Design review of a minibinder against a DUF3630 family protein

The target was a DUF3630 family protein, or possibly one domain of it: MHFGLERYQLAPCSVVLSLSEFDFDRFPQWGEVLLAQLPATLIEAQLDGDLHSWLIDFEDCRLLLKAEHYSEAVWLEPIDPVQSQAVMDYLAQLFERGFHLVV

The starting binder was: SAKEILERAKELIEEYEELEALGEEADLEELEELKEDFKEVIFNIYTDPELAELFKKYKAKGIEAMARAKNKREYFLAMLRAIKARIEKIRKAQ

Backbone model:
């Protein structure tokens, strides 16, 4: 399974991921593997109807990893965009080069 | 901007209503393109700081919510669910 960069938005700050295959119901399995590979720590996982929202800690920055059912979108957004700018820039470059997950 | 996102949503709602009027004659590729356009608008709504909180508050529950929707955002989400269901019917008929 491949993760790439769909786009990097600065306002609102978000790193949007491209996936080889989107499956909203299987996101928790792929999300866990993604976090292990970054690496990032899962702090809290919430599912609000059609939106997965995972609070994670990556490089001492609090981020949200989100997946939305209808748009079939997966993206990262920072809790604090100003303090997290360097980390978001890094993540955009990482996914732009391509990020291969072993399942 | 929020204004641009909502203007785009209005355009897509009008396009959907035109395709709905065609019934079973609606072209599958046009429905797929409309579905992809709706996906982009929904993503933009969820990433816009102003619209994301409002949209969460008025989430639609499929077609039933279309009949009860009090605002364009709930109607929009219900239309996407209806479009997905209609595409599935067309694919099964083939």
């Amino acid at each position: 399974m491949h993760f790439g960069l769909e786009r990097y938005q600065l306002a609102p700050c978000s790193v949007v991921l491209s996936l080889s295959e989107f499956d909203f119901d299987r996101f928790p399995q792929w999300g866990e593997v993604l976090l292990a590979q970054l690496p990032a720590t899962l702090i809290e996982a919430q599912l609000d109807g059609d939106l997965h929202s995972w609070l994670i800690d990556f490089e001492d920055c609090r981020l949200l990893l989100k997946a939305e059912h209808y748009s079939e979108a997966v993206w990262l957004e920072p809790i604090d965009p100003v303090q997290s700018q360097a980390v978001m820039d890094y993540l955009a470059q990482l996914f732009e080069r391509g990020f291969h997950l072993v399942v | 901007s929020a204004k641009e996102i909502l203007e785009r949503a209005k355009e897509l709602i009008e396009e959907y209503e035109e395709l709905e009027a065609l019934g079973e004659e609606a072209d599958l590729e046009e429905l797929e393109e409309l579905k992809e356009d709706f996906k982009e608008v929904i993503f933009n709504i969820y990433t816009d700081p102003e619209l994301a909180e409002l949209f969460k508050k008025y989430k639609a529950k499929g077609i039933e919510a279309m009949a009860r929707a009090k605002n364009k955002r709930e109607y929009f989400l219900a239309m996407l669910r209806a479009i997905k269901a209609r595409i599935e019917k067309i694919r099964k008929a083939q």

Every structure and outcome here was computed, and none was confirmed by experiment.

Round 1 made E40N and Y46P in the binder's helix 2 and L77I in helix 5. With these mutations, the binder was predicted to hold the target less firmly. Neither this variant nor the starting design could be placed reliably on the target, so no contact explained the loss. The starting design remained the current lead.

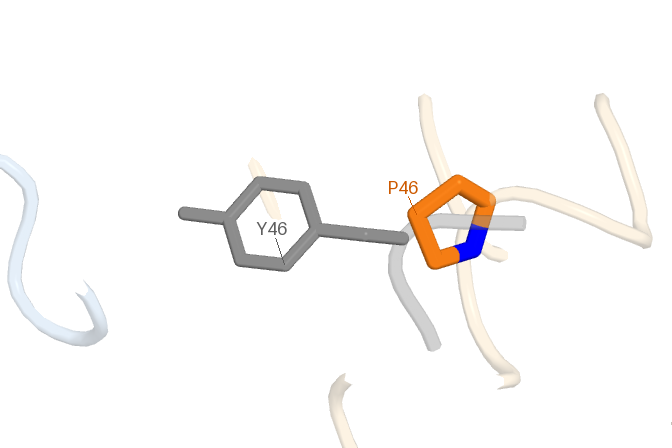
Y46P, with the old binder laid onto the new pose, the old side chain gray and the new one orange; target residues, blue in close-ups, were too distant to draw. In every panel, a dashed line is a polar contact in that particular model; the discussion ignores those that don't recur across predictions.

In round 2, K59S, in a binder loop, weakened predicted binding and was dropped. The binder's placement was still uncertain, leaving the cause unknown.

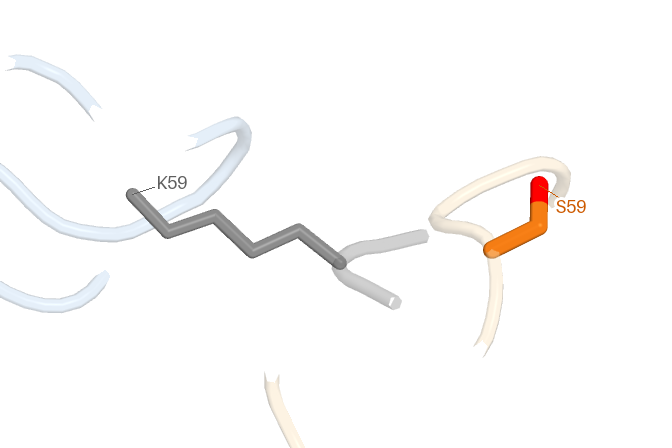
K59S, with the old binder laid onto the new pose and no target residue near enough to draw.

Round 3 tried M79Y in helix 5. With it in place, the modelled binder engaged the target better, and it became the current lead. A well-defined pose emerged, with Y79 resting against target Y70 and hydrogen bonding to its backbone. Tyrosine offers a ring and a hydroxyl that methionine lacks, which probably gave the binder an anchor.

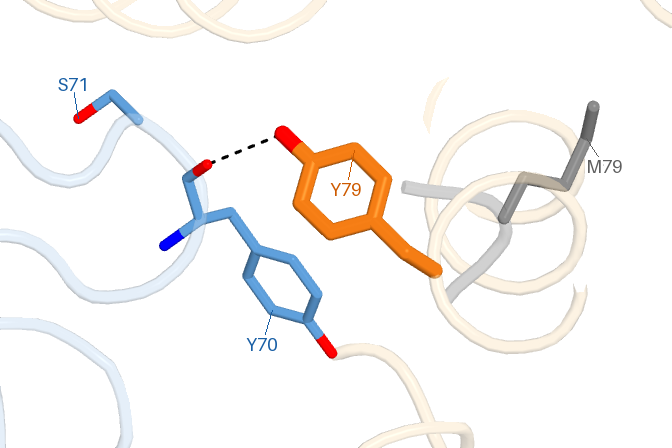
M79Y beside target Y70 and S71, with the old binder laid onto the new pose.

In round 4, the sequence containing the loop mutation A60R was predicted to bind about as tightly as the current lead. Alanine had lain against target Y70, whereas arginine only grazed target D50. The opposite charges formed no salt bridge, and the mutation was not kept.

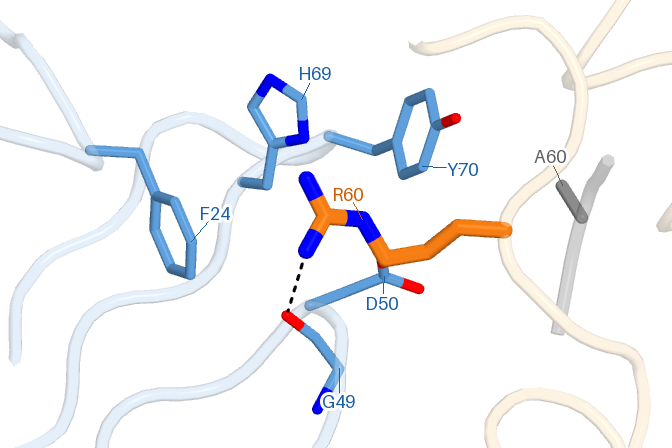
A60R among target F24, G49, D50, H69 and Y70.

Round 5 set K56D in helix 3, K59I in the loop and I63L in helix 4 against the current lead, which had a large predicted advantage and stayed. Binder K56 had brushed target D48 and L51, K59 had formed a salt bridge with D48, and I63 had leaned on target Y70. The variant had no reliable placement. Removing two lysines and adding an acid near D48 may have caused repulsion, though no mutation was isolated.

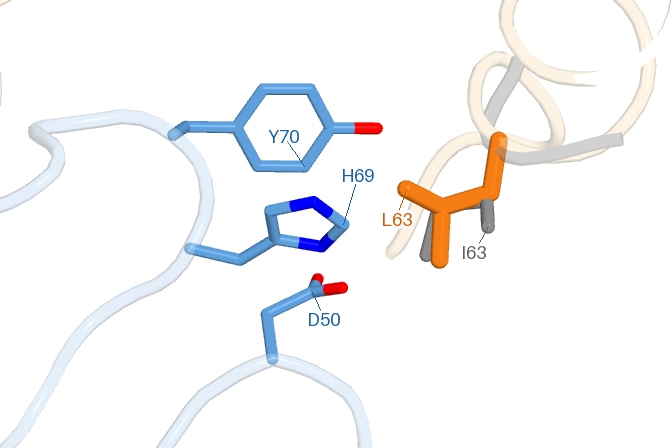
I63L near target D50, H69 and Y70.

Round 6 combined Y16F in helix 1 with K59S and I63S, giving a binder expected to be far tighter, and all three were carried forward. Position 16 had no lasting target contact before or after. S59 gave up the salt bridge to target D48 and only skimmed D50, while S63 kept just a faint touch on target Y70. Elsewhere, binder Y46 gained contact with target L51, and K56 now paired with D48. The small serines may have let the binder settle differently, but the credit could not be divided, and K59S alone had hurt the starting design.

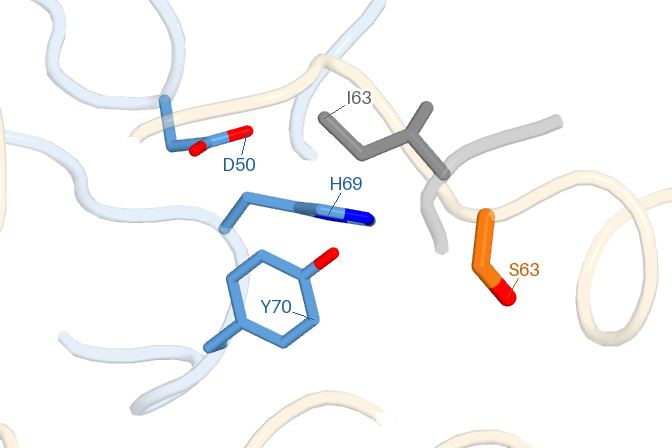
I63S near target D50, H69 and Y70.

Round 7 made K61D in the loop and Y79F and A82D in helix 5. With these, the binder was predicted to hold the target less firmly, and none was kept. Position 61 still made no steady contact. F79 stayed against target Y70 but, lacking a hydroxyl, lost the backbone hydrogen bond. D82 gained packing and a hydrogen bond with Y70, and binder R86 also reached that residue. The lost bond, or the cost of partly burying an acid, may have outweighed those additions.

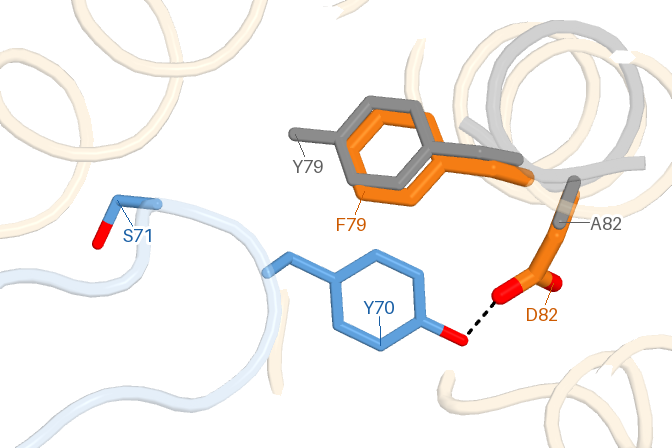
Y79F and A82D beside target Y70 and S71.

In round 8, G62F in helix 4 weakened computed binding and was discarded. Glycine had scarcely reached target Y70, while phenylalanine lay against target H69. Its bulk may have kept the helix from sitting close to this target loop.

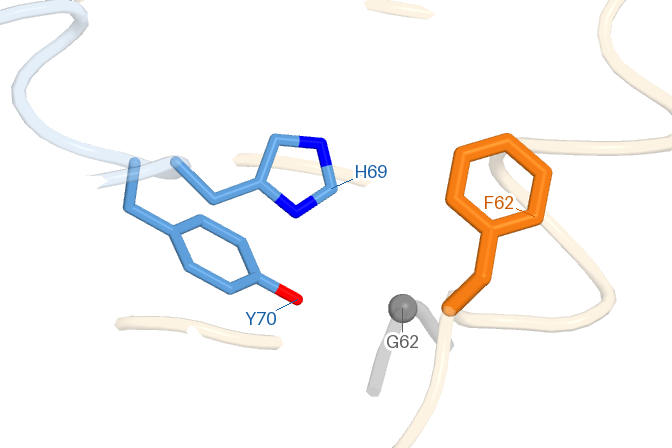
G62F beside target H69 and Y70.

Round 9 paired F43W in helix 2 with I83L in helix 5. With both in place, the modelled target was engaged less well than by the current lead, which stood. W43 retained phenylalanine's contacts with target strand residues R7, V16 and W75, and added packing and a hydrogen bond with Q9. Position 83 stayed on target Y70, joined by binder A82. These contacts did not explain the decline.

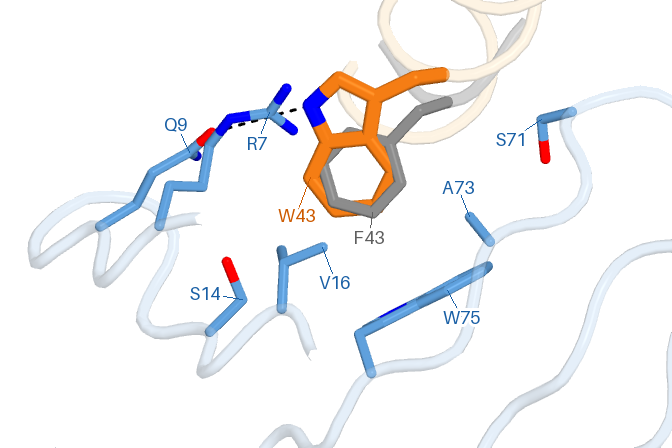
F43W among target R7, Q9, V16, W75 and their neighbours.

In round 10, the sequence containing M66W in helix 4 was predicted to bind far more loosely and was set aside. Methionine had rested on target Y70, and tryptophan touched both H69 and Y70. A flexible chain probably fitted against this loop where a broad, rigid ring crowded it.

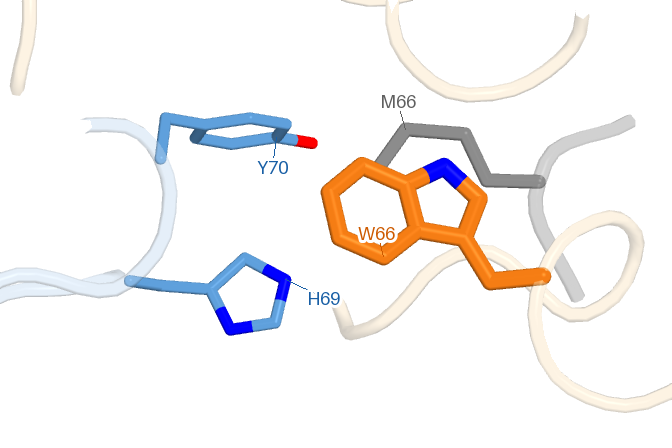
M66W beside target H69 and Y70.

Round 11 compared K39R in helix 2 plus Y79L with the current lead, which kept its place by a wide predicted margin. K39 had lain along target S71 and E72, forming a salt bridge with E72. Arginine paired with target E6 instead and hydrogen bonded to the backbone of S71 and E72. L79 still touched target Y70 but lost the hydrogen bond, and binder F43 shifted from target R7 to Q9. Either the weakened anchor or the rearranged helix 2 contacts could have been responsible.

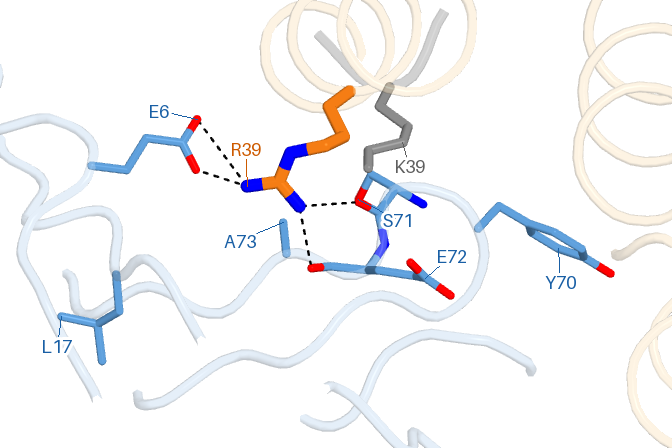
K39R among target E6, L17, Y70, S71, E72 and A73.

Round 12 made K56H in helix 3, giving a binder expected to be looser, so lysine stayed. Histidine still touched target D48 but lost the salt bridge. Being shorter and mostly uncharged, it was probably a poorer partner for that acid.

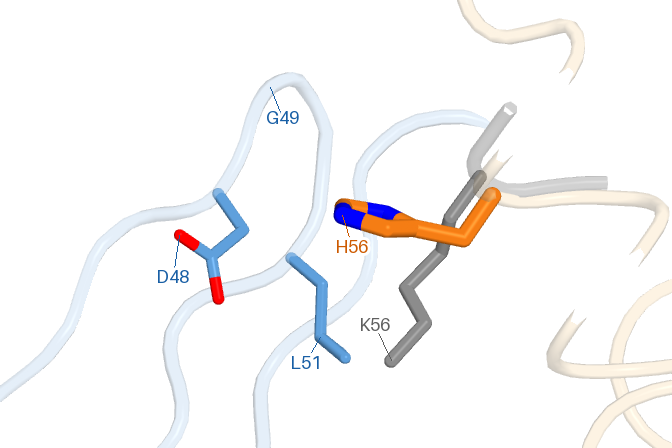
K56H near target D48, G49 and L51.

With F43Q, in round 13, the binder was predicted to hold the target less firmly, and the current lead was unchanged. Glutamine hydrogen bonded to target R7 and touched A73 but left V16 and W75, and binder Y46 came off target L51. A polar bond apparently could not replace a ring covering this largely hydrophobic patch.

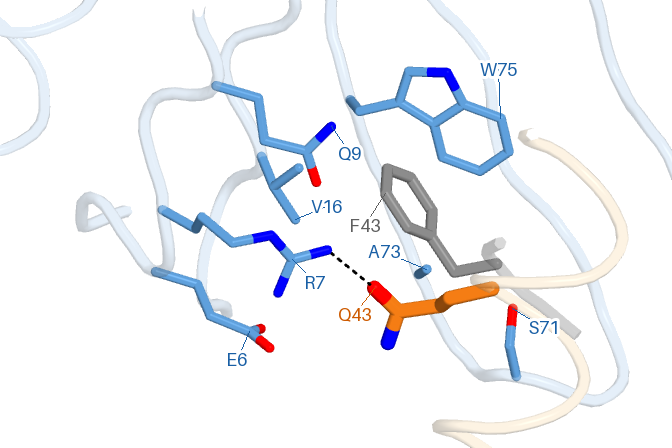
F43Q among target R7, V16, A73, W75 and their neighbours.

In round 14, F43I and T47F in helix 2, together with S59A, weakened predicted binding and were dropped. I43 kept target V16 and W75 but traded R7 for A73. F47 extended threonine's contact with target P12 to S14, W75 and E77, while A59 lost the light touch on target D50. Binder K39 switched from target E72 to E6, binder E36 came near the like-charged E6, and Y79 lost its hydrogen bond. The extra packing may have come at the cost of these polar interactions.

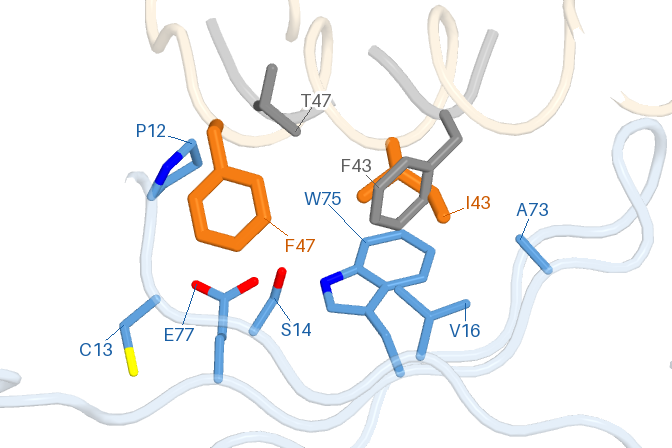
F43I and T47F among target P12, S14, V16, A73, W75 and E77.

Round 15 joined A60N in the loop with Y79Q. With them in place, the modelled target was engaged far less well, and neither was kept. N60 hydrogen bonded to target Y70, which alanine had only brushed. Q79 preserved both packing and the backbone bond to Y70, but binder I42 slipped from Y70 to target E68, and K39 again left target E72 for E6. This suggested that tyrosine's ring mattered as well as its hydroxyl, although A60N could also have caused the loss.

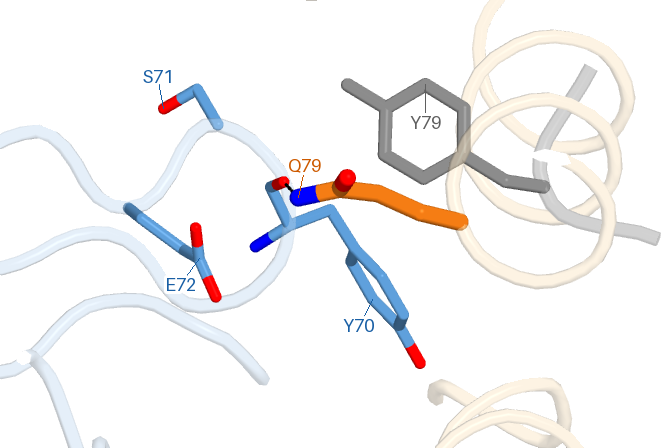
Y79Q beside target Y70, S71 and E72.

In round 16, the sequence containing L80F and A85P, both in helix 5, was predicted to bind more tightly and became the current lead. Neither position made steady target contact before or after, but binder A82 came to rest on target Y70. A larger side chain and a helix-bending proline might have adjusted helix 5. The contacts alone did not explain the gain, since the same A82 contact had appeared in losing variants.

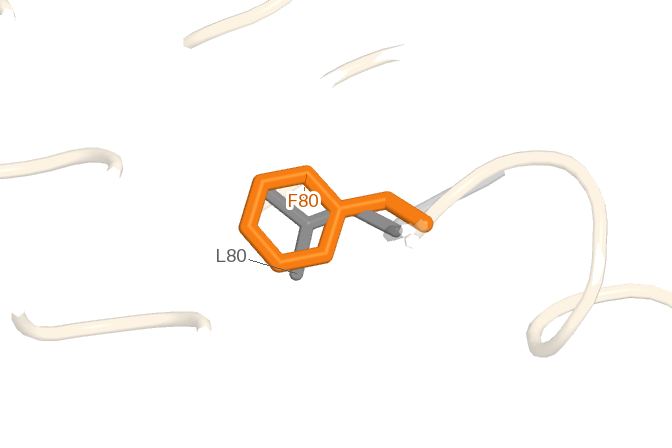
L80F, with no target residue near enough to draw.

The round 16 design was the best overall, predicted to bind far better than the start. It carried Y16F, K59S, I63S, M79Y, L80F and A85P: SAKEILERAKELIEEFEELEALGEEADLEELEELKEDFKEVIFNIYTDPELAELFKKYSAKGSEAMARAKNKREYFLAYFRAIKPRIEKIRKAQ

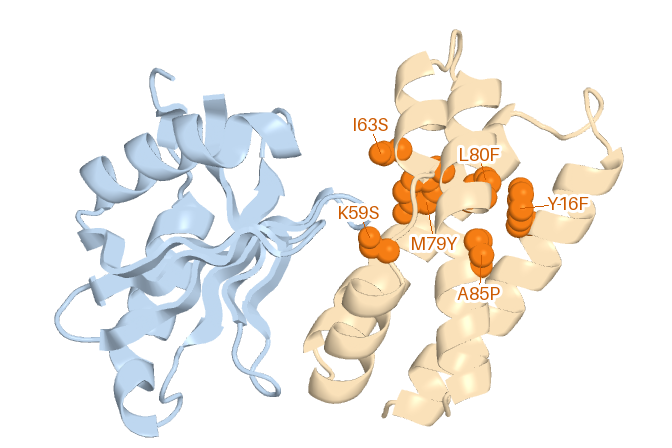
The final complex, with the target pale blue, the binder pale orange and side chains that differ from the start as orange spheres.

The predictions favored a binder that surrounded target Y70 with I42, M66, Y79, A82 and I83, with tyrosine at 79 supplying both a ring and a hydrogen bond to the target backbone. They favored phenylalanine at 43 over target R7, V16 and W75, accompanied by Y46 on target L51, E68 and W75, and T47 on target P12. Salt bridges completed the modelled interface: binder K35 and K39 with target E72, E40 with target R7, K56 with target D48, and R86 with target D50. Of these, only K56 was tested alone.

The predictions disfavored large rings at binder positions 62 and 66 beside target H69, glutamine at 43 and histidine at 56. Every replacement of Y79 also lost, though always alongside other mutations. Serines at 59 and 63, and F80 with P85, were favored only as parts of their combinations. Added contacts were a poor guide, as many variants gained some and were still predicted to bind less well.